Substitutions in an antibody Fv against a Nocardioides immunity protein

The target is a contact-dependent growth inhibition system immunity protein from Nocardioides.

Target sequence (its residues carry no prefix): MNKTPALWNLVGIYFNQDWPEDYGSEEASINAFLEDFARERVELQNELKWILDHFHDEDELAAYLDAQGSEYLPPKELGGYRGWLIRILEQVRSAPA

Starting Fv (heavy chain H: and light chain L:, each numbered sequentially): VH: DVQLQESGPSLVKPSQTLSLTCSVTGDSIRRFTASWIRKFPGNRLEYMGYVSFRGYTSYNPSLKSRISITRDTSKNQYYLDLNSVTTEDTATYYCANRPGRYWGQGTLVTVSA VL: DIVLTQSPATLSVTPGNSVSLSCRASQSVFAFKHWYQQKSHESPRLLIKYIPRRLSGIPSRFRGRGRGTRFRLSINSVETEDFGMYFCQQRSKFTYTFGGGTKLEIK

In silico complex, binder last:
């Protein structure tokens, strides 16, 4: 049923309400995920590509991410939800294997 | 610091509606997702449901016919309504943020004739 | 529904010894596994959000591990403050459930 289980782990654990106190930055949250869920790295990349191809409206992205447990509101000046997902994809691709 | 506090009646009669309030201080609930959880005698915990910071609700299927969780962002409060209670609804009721880091102190509600 | 079965129901330990608490899910799902501690007359305290992530301020003697349907909470060198109830929780998109609890008590 869940089309994006790796994303669900990322946003539900590392971008919930407590994420600023736990991690402090997008980069730190994503790095923590890669350390803890290294085996899901490729799945996450595929899921992000699927989301970016499937959803184009910010309200649709927001609703999807809320349903996945995200409690982070990405800044509009940095591209909102779409920009955030692109930054995640870039960081995951560039991280050492 | 975020603090949550439950309030409401400690005694409710069978067939009535149990109504509780969760008051939040230290942050605005505009960006807050709250859950209700209860602990029965004998230490069993039951997740009841949540309302997201966007206003979406999700309820435990076993309670779905009689539960309502709402909020009032101007009062910074969440509300639990549980209809048609029985003595089996006697429990300590907690509100908590969705990740579970912040919990209220809990309020014991007894359902008795 | 996903059922979480915790074992043992009661675990007696001498302070300084290490213990492991078990939680088993009735089916494999993509869900978070959380561990809570609850002392008498207190609210539950979240220790671990998802195995293996510990919350800030939680002592390093608490460690979560899990594969498949089986998850554990280890406490290395139990301290007197650690006695109380421990609950596992899973969170799926459609259901949230708790285990029945393990009471950790002094031997």
């Amino acid at each position: 049923m869940n089309k994006t289980p790796a994303l669900w782990n990322l946003v539900g654990i590392y971008f919930n309400q407590d994420w600023p106190e736990d991690y402090g930055s997008e980069e730190a949250s994503i790095n923590a995920f890669l350390e803890d869920f290294a085996r899901e790295r490729v799945e996450l990349q595929n899921e992000l590509k699927w989301i970016l191809d499937h959803f184009h409206d910010e309200d649709e992205l927001a609703a999807y991410l809320d349903a996945q447990g995200s409690e982070y509101l990405p800044p509009k000046e940095l591209g909102g939800y779409r920009g955030w997902l692109i930054r995640i994809l870039e960081q995951v691709r560039s991280a050492p294997a | 610091d975020v603090q949550l506090q439950e309030s409401g009646p400690s005694l409710v009669k069978p067939s009535q509606t149990l109504s509780l309030t969760c008051s939040v201080t230290g942050d605005s609930i505009r960006r807050f997702t709250a859950s209700w959880i209860r602990k029965f005698p004998g230490n069993r915990l039951e997740y009841m449901g949540y309302v997201s910071f966007r206003g979406y609700t999700s309820y435990n299927p076993s309670l779905k016919s009689r539960i309502s969780i709402t909020r009032d962002t101007s009062k910074n409060q969440y509300y639990l309504d549980l209809n048609s209670v029985t003595t089996e609804d006697t429990a300590t009721y907690y509100c908590a943020n969705r990740p579970g880091r912040y919990w209220g102190q809990g309020t014991l509600v007894t359902v008795s004739a | 529904d996903i059922v979480l079965t915790q074992s043992p129901a009661t675990l007696s330990v001498t302070p300084g010894n290490s213990v492991s608490l078990s939680c088993r899910a009735s089916q494999s799902v993509f869900a978070f596994k959380h561990w809570y501690q609850q002392k008498s007359h207190e609210s539950p305290r979240l220790l671990i959000k998802y195995i293996p992530r510990r919350l800030s301020g939680i002592p390093s003697r608490f460690r979560g591990r899990g594969r498949g349907t089986r998850f554990r909470l280890s406490i290395n060198s139990v301290e007197t403050e650690d006695f109380g109830m421990y609950f596992c929780q899973q969170r799926s998109k459609f259901t949230y459930t708790f285990g029945g609890g393990t009471k950790l008590e002094i031997k």

All structures and binding changes here are computational predictions, and none has been checked by experiment.

Trial 1. H:R31P/H:R54K is predicted to be harmful relative to the starting design, which remains the baseline. H:R31 in CDR-H1 only grazes Q17, while H:R54 in CDR-H2 lies against the helical residues A62 and D66. The variant cannot be placed reliably on the target, so its contacts are unknown. Proline may distort the loop, or lysine may fit less well than the broad guanidinium group of arginine.

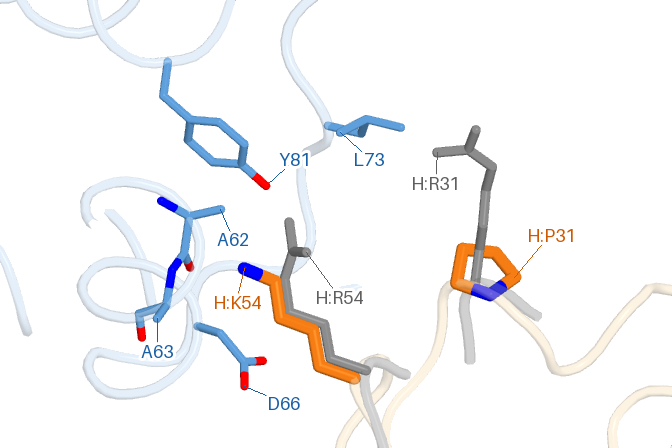
H:R31P/H:R54K laid onto the baseline pose near A62, D66 and L73, with old side chains gray, new ones orange and target residues blue. These views use one predicted model apiece and draw its polar contacts as dashes; only those that persist from model to model count as bonds in the text.

Trial 2. H:F32Q/L:F94W comes out behind in the prediction and is dropped. The ring of H:F32 in CDR-H1 rests on Q17, whereas L:F94 in CDR-L3 has no consistent partner. No dependable pose emerges for the variant. Losing the flat surface against Q17 is a plausible cost, but the bulk of tryptophan could also be responsible.

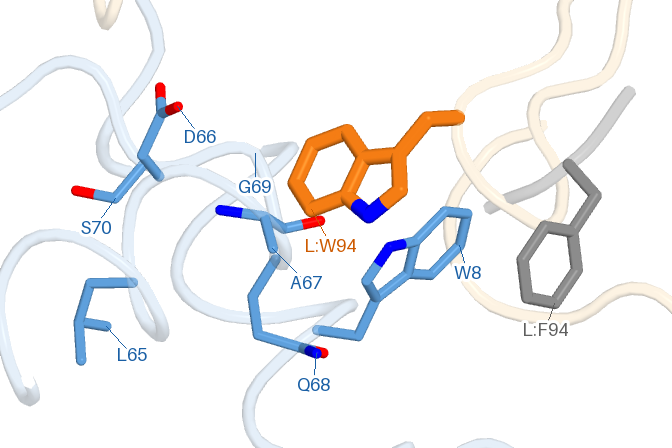
L:F94W laid onto the baseline pose, with W8 and the stretch from L65 to S70.

Trial 3. H:N97H/H:R98H is predicted to be deleterious, and the baseline stands. Both original CDR-H3 residues form hydrogen bonds, H:N97 with D18 and H:R98 a backbone bond with Q17. The variant's placement is uncertain. Two imidazole rings may disturb these bonds, and replacing arginine with mostly uncharged histidine also removes positive charge near an acidic surface.

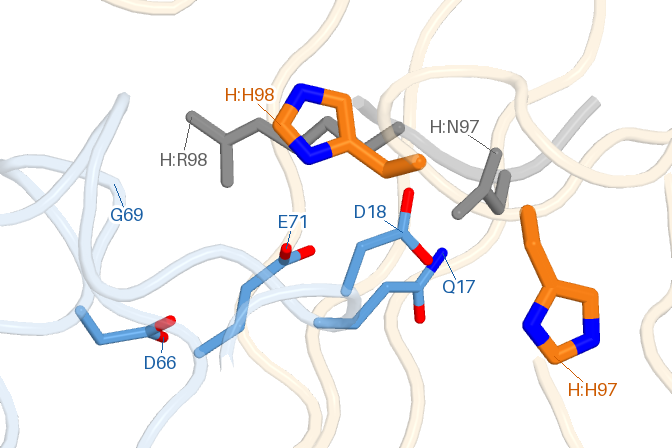
H:N97H/H:R98H with Q17, D18, D66, G69 and E71.

Trial 4. H:P99A/L:R91G is predicted to be neutral and is not carried forward. H:P99 in CDR-H3 sits against N16, Q17 and D18, and the smaller alanine only brushes N16 and D18. In CDR-L3, glycine gives up the faint contacts of L:R91 with W8, G12 and G69. Meanwhile L:A31 settles against I13, which may offset the lost packing.

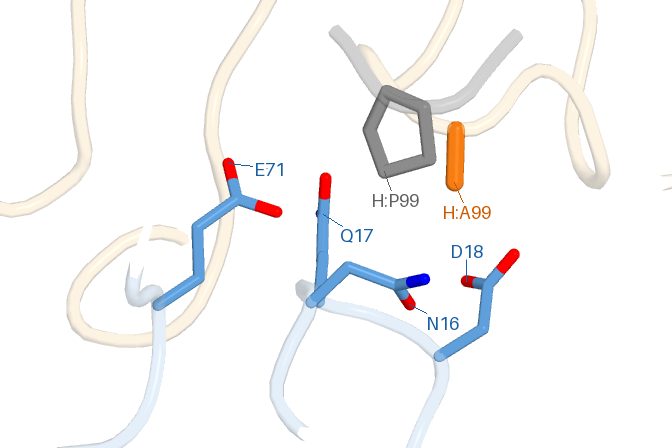
H:P99A with N16, Q17, D18 and E71.

Trial 5. With H:S52R/H:N97W, the design falls behind in the prediction, so neither substitution is kept. H:S52 in CDR-H2 is just within reach of D66, and H:N97 hydrogen-bonds to D18. The modelled variant has no well-defined position on the target. Both replacements are much larger than the originals, so crowding may outweigh any attraction between the new arginine and D66.

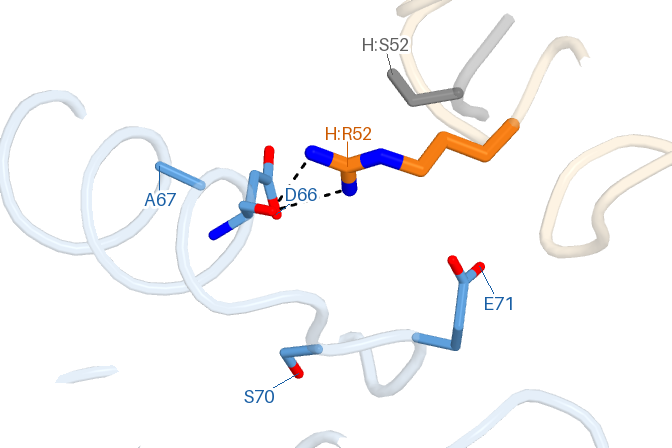
H:S52R with D66, A67, S70 and E71.

Trial 6. H:F53Y/L:F30M comes out level in the prediction, leaving the baseline unchanged. In CDR-H2, H:Y53 keeps the ring contact with E71 and adds a hydrogen bond to Y81, and H:N97 gains one to Q17. Neither L:F30 nor L:M30 in CDR-L1 engages the target steadily. The extra bonds bring no evident gain, perhaps because they only replace bonds to water.

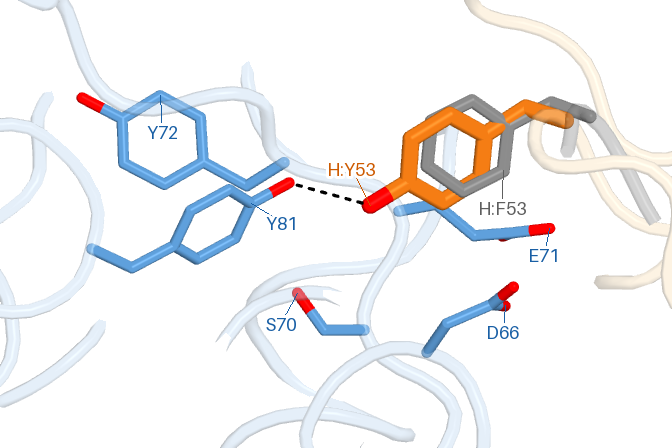
H:F53Y with D66, E71, Y72 and Y81.

Trial 7. H:R98Y/H:Y102Q is predicted to be very harmful and is discarded. In the baseline CDR-H3, H:R98 has its backbone hydrogen bond with Q17, and H:Y102 lightly touches D18 and E21. There is no trustworthy pose to compare. Exchanging a flexible cation for a rigid ring near these acids may be costly, although the loss of the H:Y102 ring cannot be separated from it.

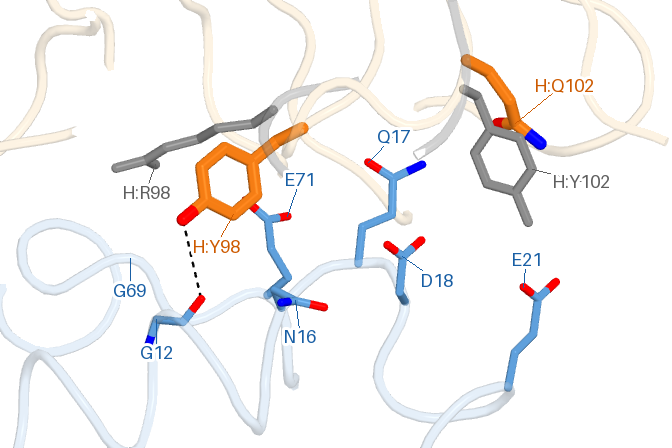
H:R98Y/H:Y102Q with Q17, D18, E21, G69 and E71.

Trial 8. H:F32I/H:F53L is predicted to be harmless but no improvement, and it is not adopted. H:I32 retains only a trace of the contact that phenylalanine makes with Q17. H:L53 still lies against E71 and also reaches L73, while L:R53 gains a hydrogen bond to Y14. Small losses and gains may cancel, and neither heavy-chain ring appears indispensable.

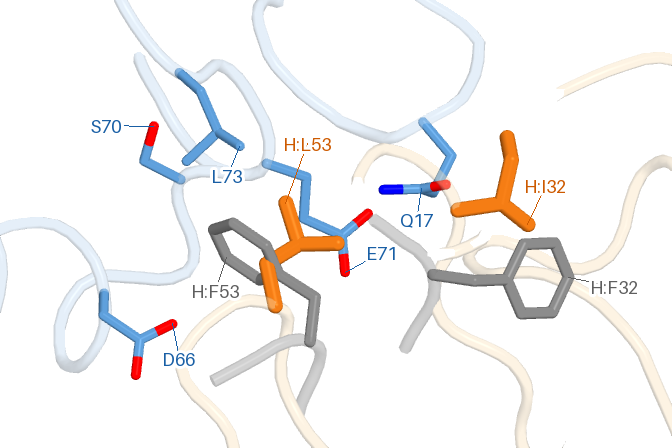
H:F32I/H:F53L with Q17, D66, E71 and L73.

Trial 9. For H:R31I/L:Y50R the predicted effect is deleterious, and the baseline holds. H:R31 has only a marginal contact with Q17, whereas L:Y50 in CDR-L2 covers the hydrophobic helix residue I13. The variant finds no convincing pose. A charged side chain is probably a poorer partner for I13 than an aromatic ring, though the heavy-chain substitution may contribute.

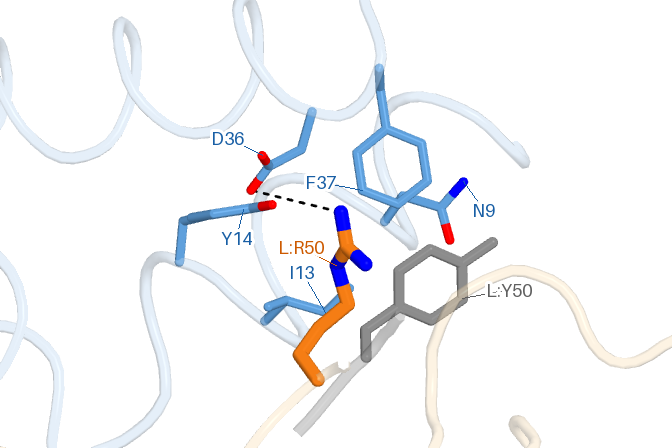
L:Y50R with N9, I13, Y14, D36 and F37.

Trial 10. H:F53L/L:K93Y is predicted to be beneficial and becomes the baseline. In CDR-L3, L:K93 only skims W8, A67 and Q68, while tyrosine rests against N2 near the target's N terminus. Where H:F53 leans on E71, H:L53 makes a backbone hydrogen bond with D66. Further backbone bonds appear between H:R54 and D66 and between H:T33 and E71, and H:Y56 loses its packing against D66. The heavy-chain loops may therefore sit more snugly. H:F53L is also part of the neutral pair in trial 8, but its partner differs there, so neither substitution can take sole credit.

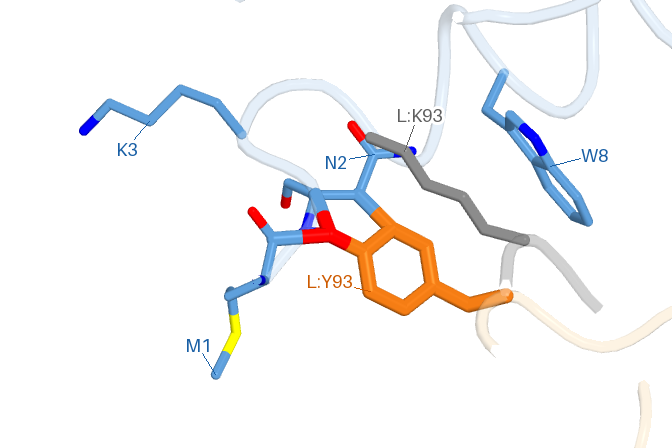
L:K93Y with M1, N2, K3 and W8, the previous binder laid onto the new pose.

Trial 11. L:S92Y/L:Y93S is predicted to be neutral against the new baseline and is not retained. L:Y92 touches W8 as lightly as serine does, and L:S93 loses the contact with N2. The pose shifts, giving up the three backbone hydrogen bonds gained in trial 10. In exchange, H:L53 meets L73, and H:R98 lies against E71 and forms a salt bridge with it. One set of contacts seems to compensate for the other.

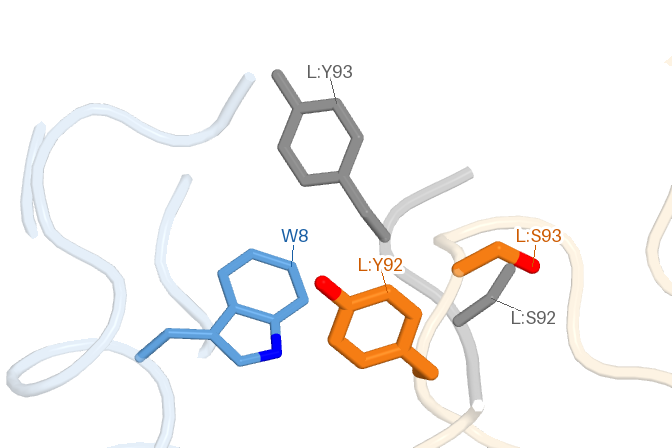
L:S92Y/L:Y93S with W8, the previous binder laid onto the new pose.

Trial 12. H:R98K/L:F32W comes out far ahead in the prediction and is carried forward as the baseline. In CDR-L1, L:F32 lies on a helix face made of W8, N9 and I13. Tryptophan covers W8, G12 and I13 and hydrogen-bonds to N9, and nearby L:F30 now nestles against W8, N9 and F37. The indole plausibly suits this spot because G12 has no side chain, leaving room for a broad ring, and its NH offers a donor that phenylalanine lacks. On the heavy chain, the hydrogen bond from H:R98 to the G69 backbone gives way to faint lysine contacts with G69 and E71, and H:T33 loses its backbone bond with E71. The contacts point toward the tryptophan, but the two substitutions are not tested separately.

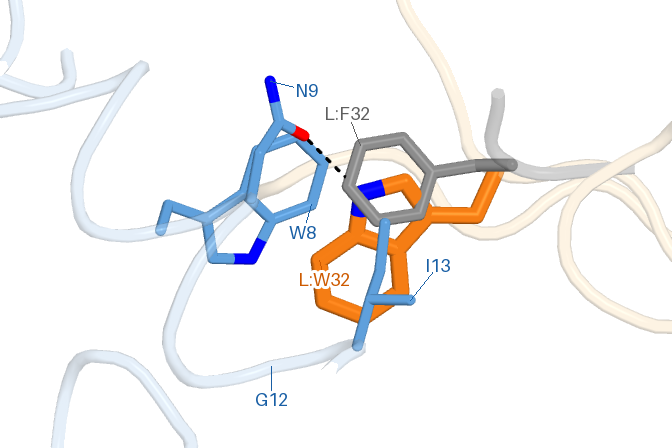
L:F32W with W8, N9, G12 and I13.

Trial 13. H:S52K/L:W32L is predicted to be strongly deleterious and is set aside. In this baseline H:S52 hydrogen-bonds to D66, and L:W32 spans W8, G12 and I13 while bonding to N9. The variant cannot be positioned with confidence. Leucine has neither the area nor the donor of the indole. Lysine may also be too long for the serine's place, as suspected for arginine in trial 5.

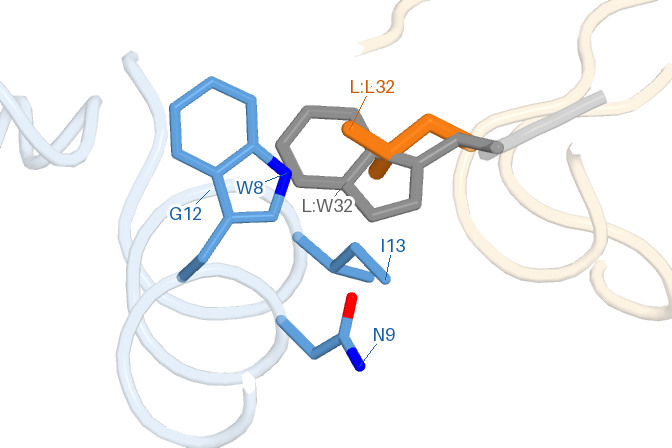
L:W32L with W8, N9, G12 and I13.

Trial 14. H:P99A/L:Y50K lands far behind in the prediction, so the baseline is kept. Alanine again reduces the proline's packing along N16, Q17 and D18 to light touches. L:Y50 covers I13 and hydrogen-bonds to N16, whereas lysine turns to Y14, packing and hydrogen-bonding there, and forms a salt bridge with D36. Both L:F30 and L:W32 lose their packing against W8, and H:Y102 loses a hydrogen bond to E21. The new salt bridge apparently cannot repay these losses. The tolerance of H:P99A in trial 4 casts suspicion on L:Y50K, though the partner and baseline differ there.

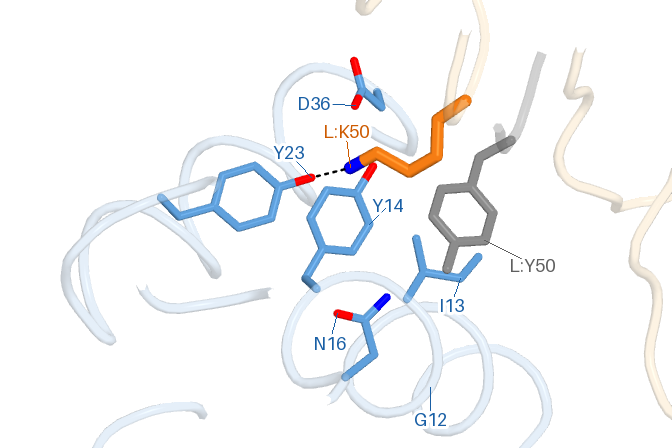
L:Y50K with I13, Y14, N16, Y23 and D36.

Trial 15. L:F30Y/L:Y50N is predicted to do substantial harm and is dropped. L:F30 fits against W8, N9 and F37, but tyrosine keeps only a glancing contact with W8. L:N50 still meets I13 but lacks the bond to N16. Across the interface, H:L53 loses its contacts with D66 and E71, and H:Y56 comes off A67. The added hydroxyl may be unwelcome near W8 and F37, and asparagine may be too short to reach N16.

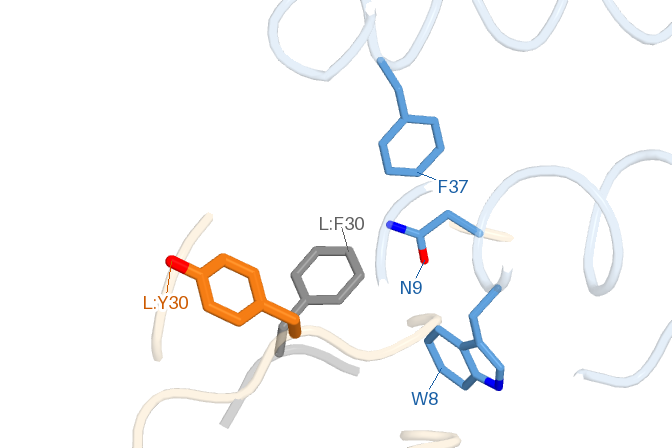
L:F30Y with W8, N9 and F37.

Trial 16. L:Y50F/L:Y93N comes out far behind the baseline in the prediction and is not kept. Phenylalanine preserves the contact with I13, but the bond to N16 goes with the hydroxyl. L:Y93, which here lies against both N2 and W8, becomes an asparagine that hardly reaches W8. L:R53 gains a hydrogen bond to Y14, but those from H:N97 to D18 and H:Y102 to E21 disappear, as does the packing of L:F30 against W8. Either the hydroxyl of L:Y50 or the ring of L:Y93 may help hold the wider interface in register.

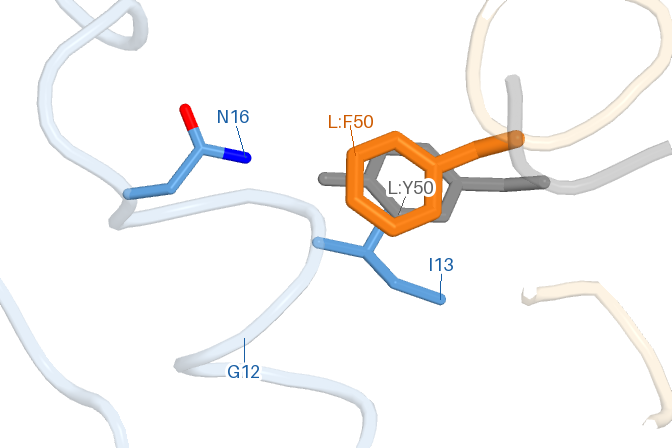
L:Y50F with G12, I13 and N16.

Trial 17. The prediction for H:T33P/H:Y56A is strongly deleterious, and the baseline stays. H:T33 in CDR-H1 hydrogen-bonds to E71, and H:Y56 in CDR-H2 leans on A67. No reliable complex is obtained for the variant. Proline has neither a hydroxyl nor a backbone NH to offer a carboxylate, and alanine removes the ring, so both contacts are probably lost.

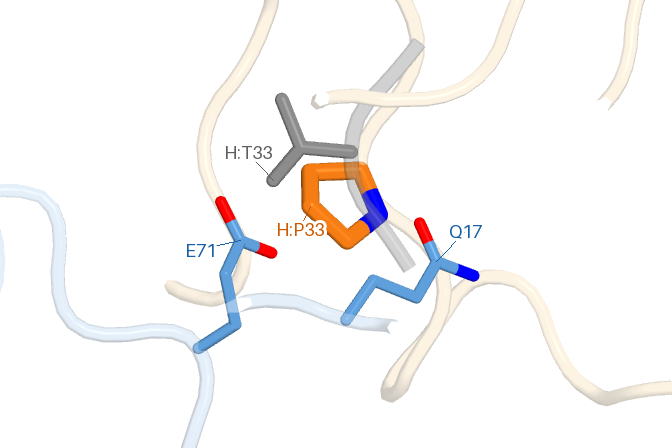
H:T33P with Q17 and E71.

Trial 18. H:R31Y/L:K49H is predicted to be highly harmful and is discarded. H:Y31 sits against L73, where arginine only brushes Q17 and L73. The framework residue L:K49 forms salt bridges with D18 and D22, but histidine merely grazes D22. L:R53 gains a salt bridge with E35, while H:L53 and H:R54 lose their backbone bonds with D66. A shorter, mostly neutral histidine is likely a poor match for the paired aspartates, although the new tyrosine could also unsettle CDR-H2.

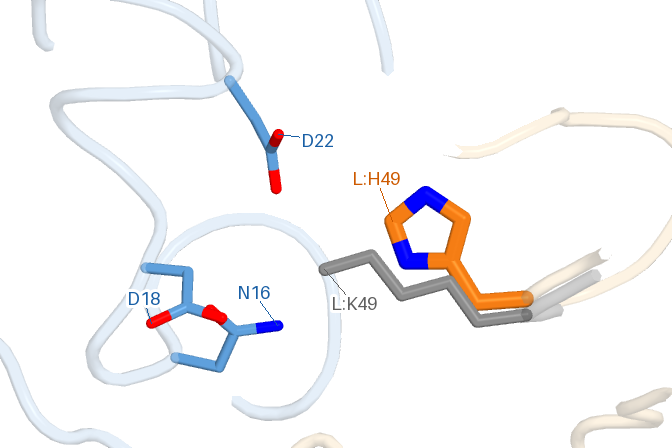
L:K49H with N16, D18 and D22.

The best design is the baseline from trial 12, carrying H:F53L/H:R98K/L:F32W/L:K93Y. It comes out far ahead of the start in the prediction, and its interface is modelled with moderate confidence.

Final sequence: VH: DVQLQESGPSLVKPSQTLSLTCSVTGDSIRRFTASWIRKFPGNRLEYMGYVSLRGYTSYNPSLKSRISITRDTSKNQYYLDLNSVTTEDTATYYCANKPGRYWGQGTLVTVSA VL: DIVLTQSPATLSVTPGNSVSLSCRASQSVFAWKHWYQQKSHESPRLLIKYIPRRLSGIPSRFRGRGRGTRFRLSINSVETEDFGMYFCQQRSYFTYTFGGGTKLEIK

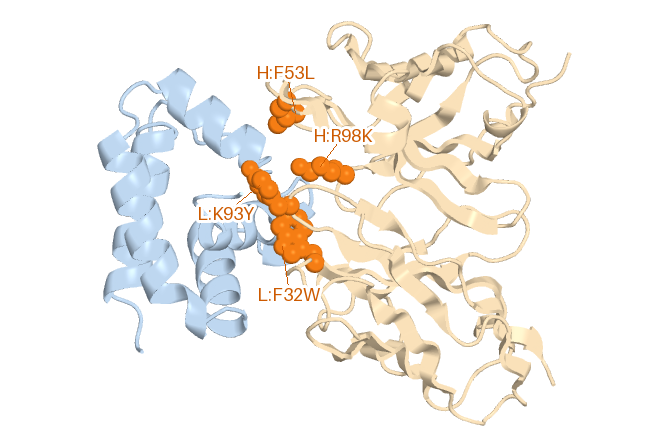
The whole final complex, with the target pale blue, the binder pale orange and the side chains that differ from the start as orange spheres.

On the helix bearing W8, N9, G12 and I13, the predictions favor aromatic side chains. L:W32 supplies a broad ring with a hydrogen-bond donor, L:F30 a nonpolar ring that also reaches F37, and L:Y50 a ring for I13 with a hydroxyl for N16. Every variant replacing L:Y50 falls behind in the prediction. L:Y93 and L:F94 extend the cover to N2 and M1, although L:Y93 can be given up when tyrosine moves one position along and the pose shifts.

At the acidic cluster of D18, E21 and D22, the predictions favor long cations supported by hydrogen bonds. L:K49 and H:R101, the latter never varied, provide the salt bridges. H:N97 and H:Y102 bond to D18 and E21, and H:P99 and H:F32 lie against neighboring Q17.

Around D66 and E71, the favored design uses the small hydroxyl side chains of H:S52 and H:T33, together with backbone bonds from H:L53 and H:R54. H:L53 also meets L73, H:R54 pairs with D59, and H:Y56 covers A67.

The predictions argue against long cations in place of H:S52, rings in place of H:N97 or the basic residue at H:98, proline at H:31 or H:33, a small side chain at L:32, and loss of the charge on L:K49. Because all substitutions come in pairs, these preferences are inferences. An extra hydrogen bond or salt bridge does not by itself signal a gain, and the largest predicted improvement comes with broader aromatic packing on the helix while the salt bridges to the acidic cluster stay in place.